# Shaping a minibinder against GarA

The target is the bacterial glycogen accumulation regulator GarA: MSSETVQMRTSPPTFAYLIVTKGAQAGSIFQLKPDTTTVGRSGTNDIRIDDPNVSGEHLRIRHESGEFTLIDLGSTNGTRVNGRQMHQHVLRHNDRVQIGDTILLFKKA

The starting design is a 91-residue minibinder: SVDEQIAEVRAQLEANRRARERKTAIINKPVQKGLDKLLATESKKEERKLKERQAYLTGIRNRMLRKFYRVRDRLERRLRELEEERRRQRA

The predicted pose of the binder on its target:
Amino acid sequence: MSSETVQMRTSPPTFAYLIVTKGAQAGSIFQLKPDTTTVGRSGTNDIRIDDPNVSGEHLRIRHESGEFTLIDLGSTNGTRVNGRQMHQHVLRHNDRVQIGDTILLFKKA
Amino acid sequence: SVDEQIAEVRAQLEANRRARERKTAIINKPVQKGLDKLLATESKKEERKLKERQAYLTGIRNRMLRKFYRVRDRLERRLRELEEERRRQRA
Repeated sequence: MSSETVQMRTSPPTFAYLIVTKGAQAGSIFQLKPDTTTVGRSGTNDIRIDDPNVSGEHLRIRHESGEFTLIDLGSTNGTRVNGRQMHQHVLRHNDRVQIGDTILLFKKA
Repeated sequence: SVDEQIAEVRAQLEANRRARERKTAIINKPVQKGLDKLLATESKKEERKLKERQAYLTGIRNRMLRKFYRVRDRLERRLRELEEERRRQRA
């Protein structure tokens, strides 16, 4: 038995993604990282949103044991989930996340 | 003046945005059609195929866009520097 059968995963299967349904990037699909995914207008984010009303570092999505938690990072215009402003929210399949003029649909497999 | 420089950078940002939109106008149509199909499907097999096609199409769009994003980032940095300068002049 080779030692390769005991290796740690370096790229776990992705169980969630975001679909842009409104905004300049409508139609884009972004897979979420296995641990933390950052979202914002700045090029330093894992997911860059081309929207002037989105903060440079707007939110992050933390993944832990199949649960995805959205955390607003003190954004200027806030984060809405299904129409309600949230600082922190455990994402459910088909949740709609609005930042600036961009709407993201959360899909969990 | 710093006010004139701020206005000029904002005009350059708008021009860059419009050029980006013109560059992507053709690809946006099949991208939107693919999005509509993806959101309407109830089949997991079809969903997987549509996601792959959507990723391909939006990948092409992203390659078109990289130049515009770099220009935007530079102009936004310039704008912040000018706005800080204006604040100092008015303090």

The binder lays two helices across GarA. The site combines an uncharged strand surface, including GarA Y17, I19, T21 and I29, with exposed backbone from Q25 to G27 and a charged patch around R48 and D50. All structures and outcomes here are predicted by computer, and none has been measured.

Target residues are introduced with "GarA"; all others belong to the binder.

## 1. How does L35H with E47Y fare?

L35 rests on GarA T21 and G27, and E47 hydrogen-bonds to GarA Y17. The candidate badly underperforms the starting design in silico, with no reliable placement. Histidine may be too polar to replace leucine here, but either mutation could be responsible.

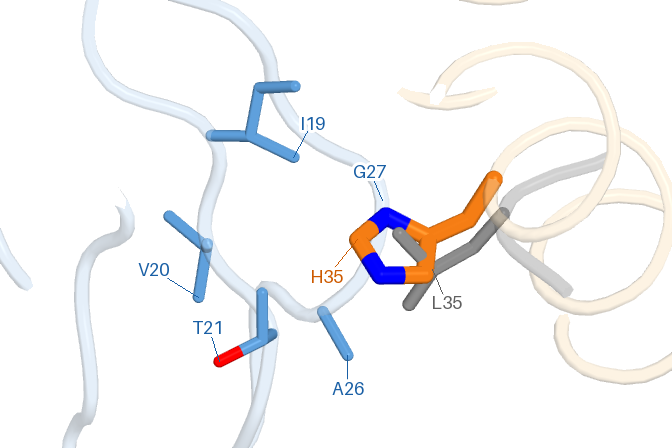
L35H near GarA I19, T21 and G27, with the old side chain gray, the new one orange and target residues blue. These views use one predicted model apiece and draw its polar contacts as dashes; a bond that most other predictions lack is treated as absent in the text.

## 2. What do V31H, Y69H and D73H do?

V31 touches GarA G27, Y69 lies against GarA D50, and D73 forms a salt bridge with GarA R48. The modelled interface deteriorates sharply, leaving the pose uncertain. Losing the charge pair is one plausible cause.

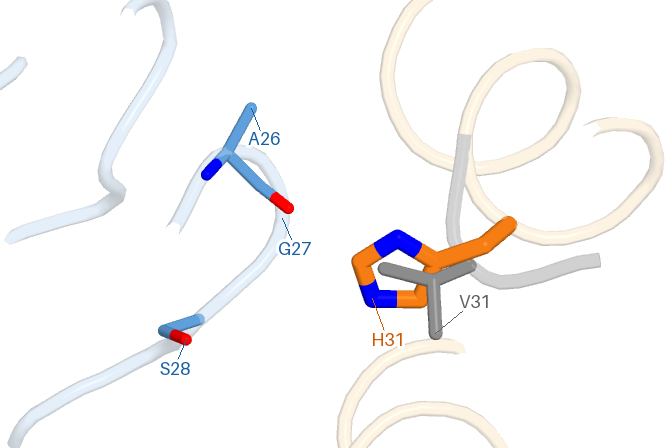
V31H beside GarA A26, G27 and S28.

## 3. What follows from Q54N and E76D?

Q54 hydrogen-bonds to the GarA G27 backbone and packs against GarA G27 and I29, while E76 has no lasting partner. The pair is predicted to destabilize the complex. N54 keeps the hydrogen bond but loses the packing, perhaps through shorter reach, and the R72 and D73 salt bridges disappear.

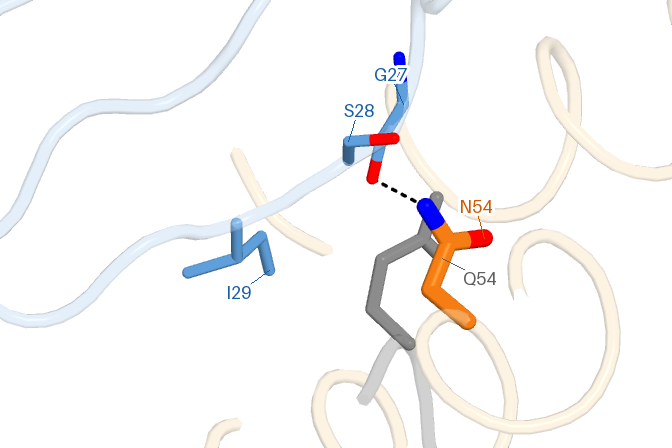
Q54N beside GarA G27, S28 and I29.

## 4. How do L39Q and Q54Y compare with the start?

L39 sits on GarA T21, and Q54 lies against GarA G27 and I29. This candidate falls far behind in silico and has no dependable pose. Tyrosine may be too bulky so near the target backbone, or glutamine may weaken a nonpolar contact.

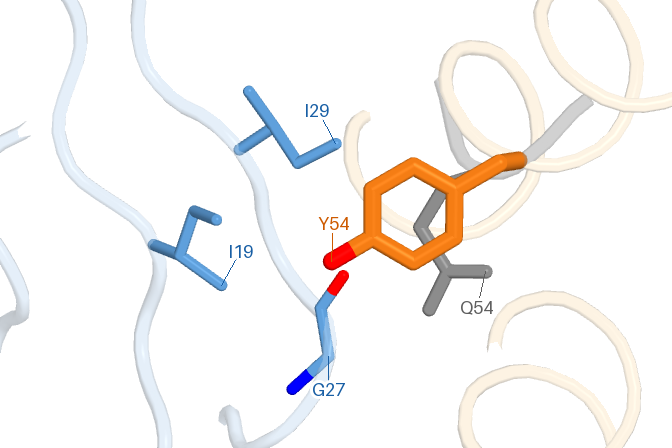
Q54Y, laid onto the earlier design's pose, near GarA I19, G27 and I29.

## 5. What does L39E do alone?

Glutamate replaces the leucine touching GarA T21. The modelled interface deteriorates, and the binder cannot be placed with confidence. As with L39Q, a polar group probably suits this spot less than leucine does.

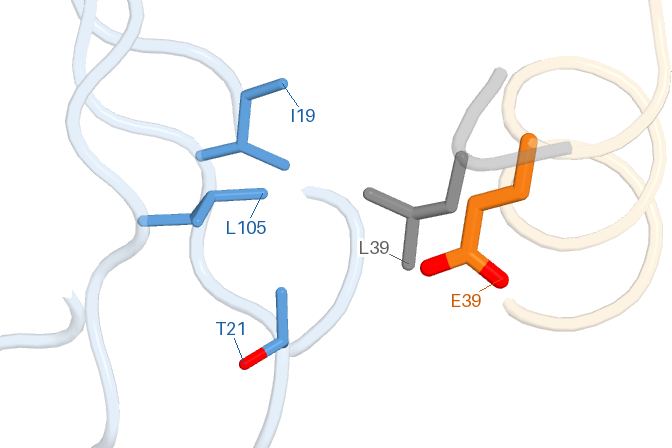
L39E near GarA I19, T21 and L105.

## 6. Does V31L make a difference?

V31, in the first helix, contacts GarA G27. The prediction is essentially unchanged, so the start remains the best design so far. L31 meets the same glycine; T58 gains a hydrogen bond to the GarA I29 backbone while L39 leaves GarA T21, possibly an even trade.

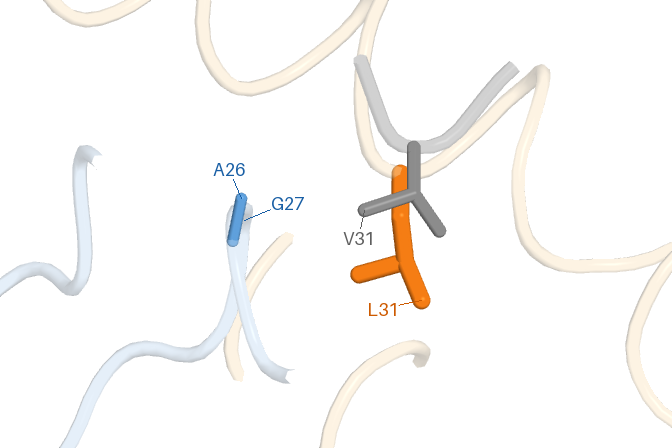
V31L beside GarA A26 and G27.

## 7. What happens with K51E and E76D?

K51 lies across GarA Y17 and I29, whereas E76 makes no steady contact. The mutations are predicted to destabilize the complex severely, and no clear pose emerges. Lysine's long hydrocarbon stem probably supplies packing that glutamate cannot, though K51E is not tested alone.

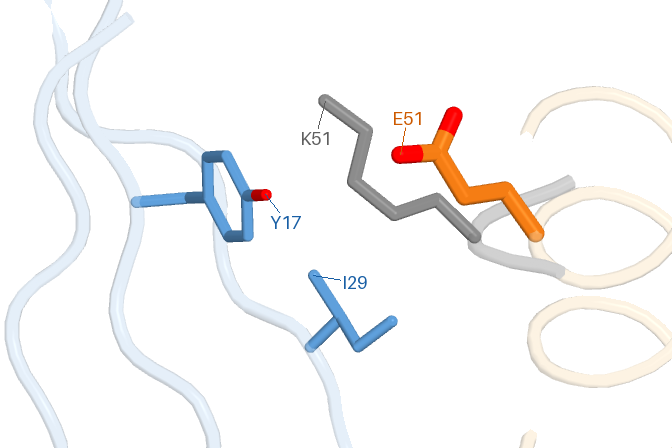
K51E beside GarA Y17 and I29.

## 8. How do R20T, V31L and A55M act together?

R20 pairs with GarA D50, V31 touches GarA G27, and A55 has no regular partner. The candidate far outperforms the start in silico and becomes the best design so far.

T20 gives up the salt bridge, L31 stays on GarA G27, and M55 reaches GarA I29. T58 adds contacts with GarA F30 and the I29 backbone, and R61 bonds to the GarA A24 backbone. Methionine's added hydrophobic packing is an attractive explanation, since V31L alone changes little, but the credit cannot be divided.

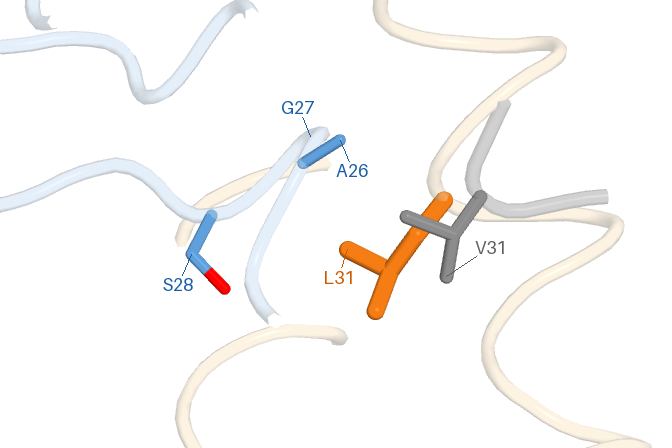
V31L beside GarA A26, G27 and S28.

## 9. What comes of L31V and K51A?

L31 covers GarA G27, and K51 covers GarA Y17 and I29. The modelled interface deteriorates. Both smaller side chains only graze their partners, the pose shifts, and T58 loses its new contacts. Side-chain length appears to help seat the helices.

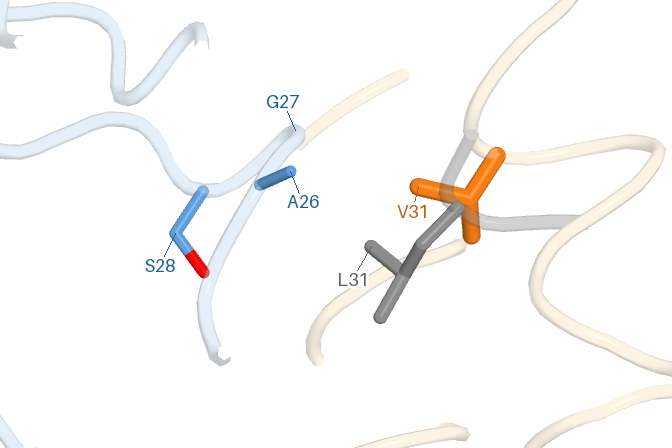
L31V beside GarA A26, G27 and S28.

## 10. What is the effect of T58V?

T58 nestles against GarA S28 and F30 and hydrogen-bonds to the GarA I29 backbone. Valine underperforms it in silico, retaining only the GarA S28 contact. The two side chains are similar in shape, so the missing hydroxyl is the likely cause.

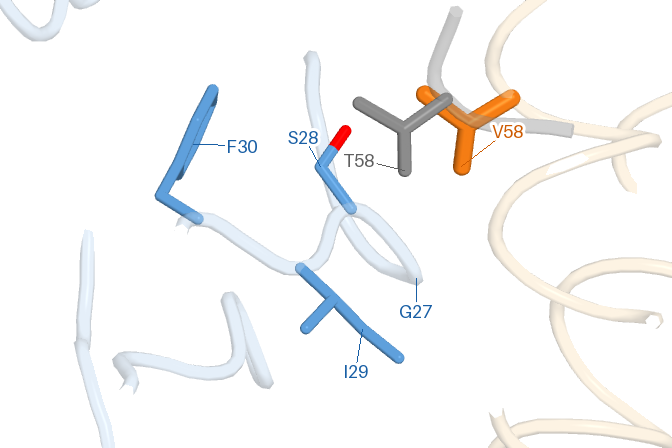
T58V near GarA S28, I29 and F30.

## 11. What does E76D do by itself?

In the best design so far, E76 now forms a salt bridge with GarA R41. Shortening it is predicted to stabilize the complex, and the mutation is carried forward. D76 keeps the bridge, and D73 gains a hydrogen bond to the GarA G43 backbone, perhaps because the helix can settle closer. Candidates 3 and 7 carry the same mutation, but with other changes and on a design lacking this bridge.

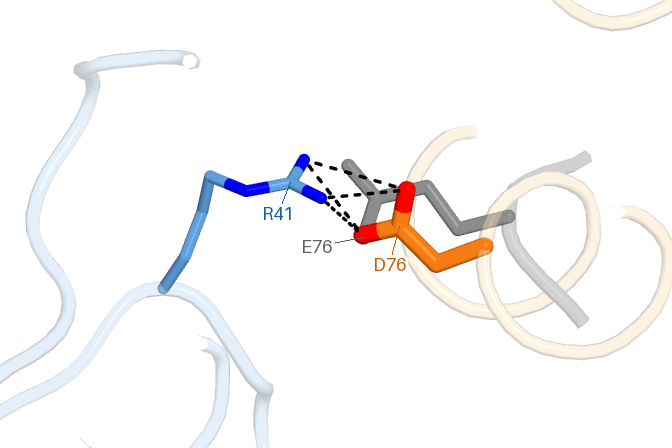
E76D beside GarA R41.

## 12. Where do L31Y and R61N lead?

L31 rests on GarA G27, while R61 engages GarA's A24 backbone, Q25 and D50. The candidate underperforms heavily in silico, without a trustworthy pose. Asparagine lacks arginine's reach and charge, and tyrosine may crowd the glycine; either could explain the loss.

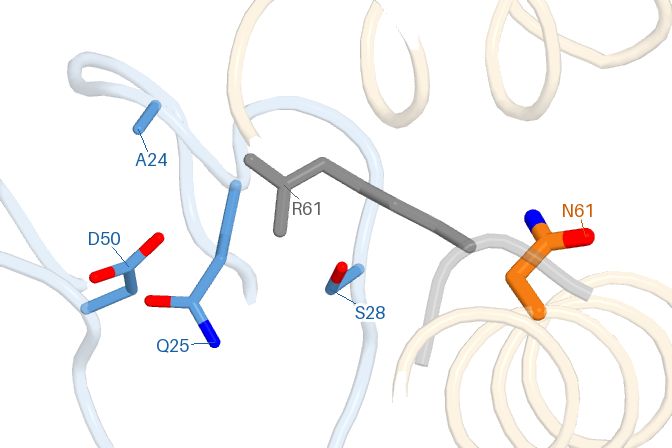
R61N near GarA A24, Q25, S28 and D50.

## 13. How do N28L, L35W and L38I fare?

In the first helix, N28 skims GarA A24, L35 contacts GarA T21, A26 and G27, and L38 meets GarA I19. The modelled interface deteriorates greatly, and no convincing arrangement remains. All the replacements are hydrophobic, which suggests that shape matters too.

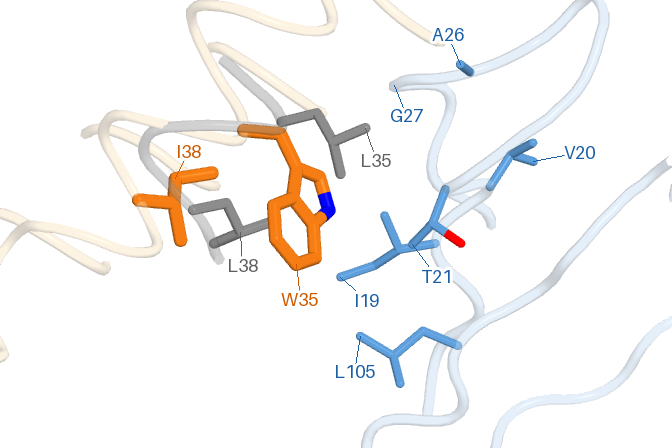
L35W and L38I, laid onto the earlier design's pose, near GarA I19, T21, G27 and L105.

## 14. What does D76A change?

D76 pairs with GarA R41. Alanine is predicted to destabilize the complex strongly. It holds no target contact, and both R61 and Y69 lose their bonds to GarA D50. An acid here seems to anchor the wider polar network.

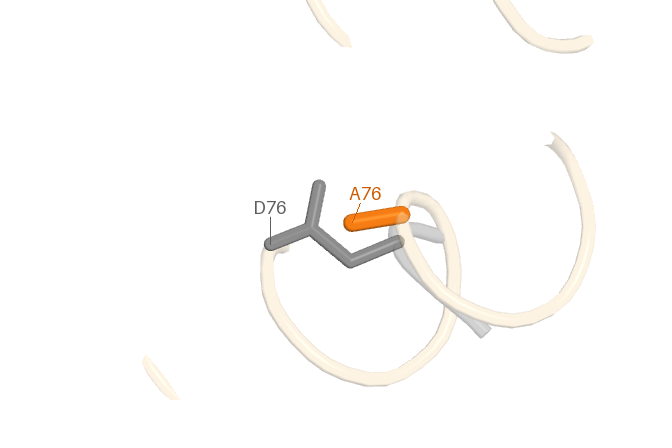
D76A, with the old binder laid onto the new pose and no target residue close enough to draw.

## 15. What results from Q54T and M55Y?

Both original residues touch GarA I29, and Q54 also bonds to the GarA G27 backbone. The candidate draws roughly level in silico and is not kept. Both replacements still meet GarA I29, and Y55 extends to GarA Q31, possibly offsetting the hydrogen bond that T54 loses.

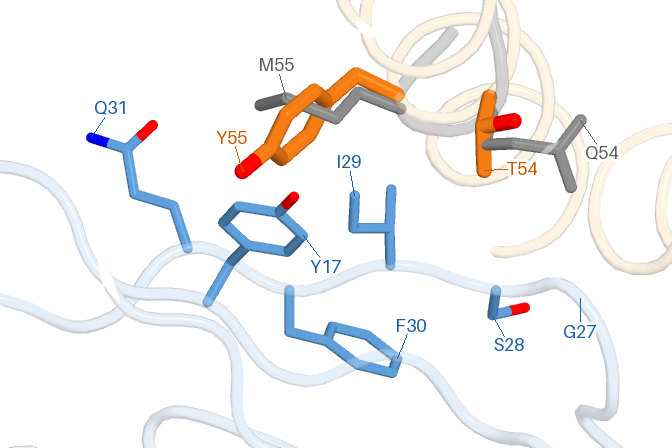
M55Y and Q54T near GarA Y17, G27, I29 and Q31.

## 16. How does the interface respond to R72Y?

R72 pairs with GarA D50 and bonds to the backbone of GarA R41, close to that residue's like charge. The modelled interface deteriorates. Y72 packs against and hydrogen-bonds to GarA R41, but the salt bridge goes, as does the bond from D73 to GarA G43. These losses apparently outweigh any relief from repulsion.

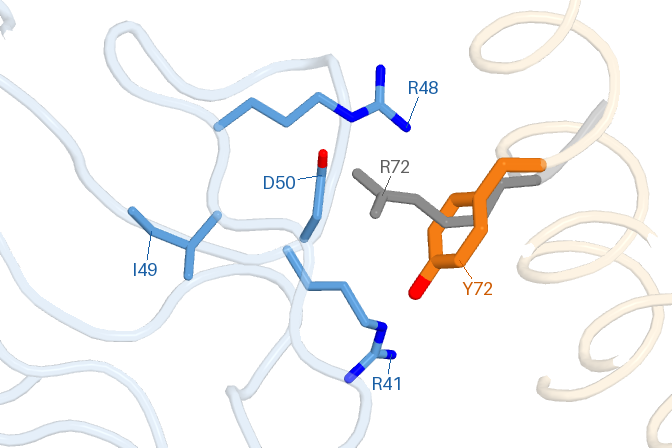
R72Y near GarA R41, R48 and D50.

## 17. What do K51M and Q54N do together?

K51 lies on GarA Y17 and I29, and Q54 engages GarA G27 and I29. The candidate outperforms the best design so far in silico, and both mutations are kept. M51 and N54 preserve those contacts, while E47 gains a salt bridge with GarA K107. Methionine may offer lysine's packing without a charge that competes for E47, although its effect is not isolated.

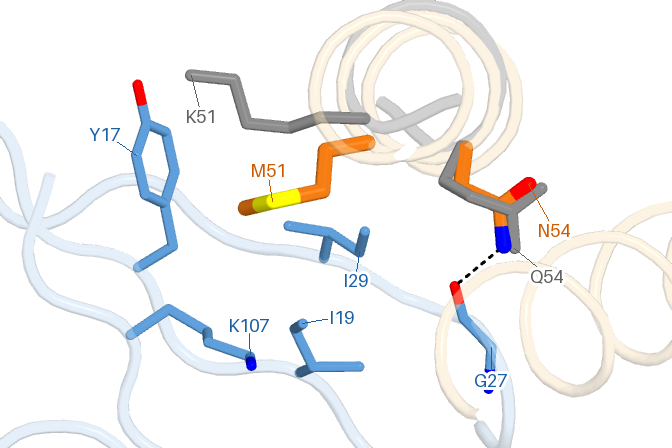
K51M and Q54N near GarA Y17, G27, I29 and K107.

## 18. What happens with Q32S and L35W?

Q32 brushes GarA A26, and L35 fits against GarA T21, A26 and G27. The pair underperforms in silico. S32 remains peripheral, while W35 contacts GarA I19, T21 and L105. L38 loses GarA I19 and E47 loses its bridge, suggesting that the large ring displaces useful contacts.

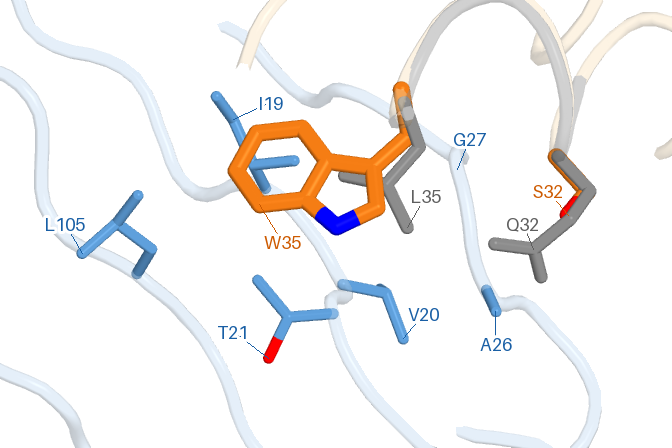
L35W and Q32S near GarA I19, T21, A26 and L105.

## What GarA wants from a binder

The best design overall carries R20T, V31L, K51M, Q54N, A55M and E76D. It far outperforms the start in silico and has a confidently predicted interface.

Its sequence is: SVDEQIAEVRAQLEANRRATERKTAIINKPLQKGLDKLLATESKKEERKLMERNMYLTGIRNRMLRKFYRVRDRLDRRLRELEEERRRQRA

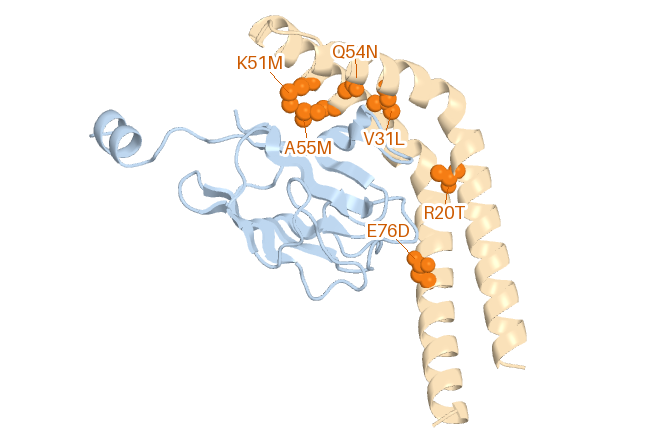
The final complex, with GarA pale blue, the binder pale orange and side chains that differ from the start as orange spheres.

On the strand surface, the predictions favor medium-sized nonpolar side chains: leucines at 31, 35 and 38 over GarA G27, T21 and I19, and methionines at 51 and 55 over GarA Y17 and I29. Along the exposed backbone, they favor hydrogen-bonding groups, with an amide at 54, threonine at 58 and arginine at 61. At the charged patch, they favor complementary charges: R61 and R72 for GarA D50, D73 for GarA R48, and especially the short acid D76 for GarA R41, with Y69 packed alongside.

The predictions argue against removing the acid at 76, the hydroxyl at 58 or the positive charge at 72, and against glutamate at 39. Tryptophan at 35, tyrosine at 31 or 54, and alanine or glutamate at 51 also look unfavorable, though each appears only alongside other mutations.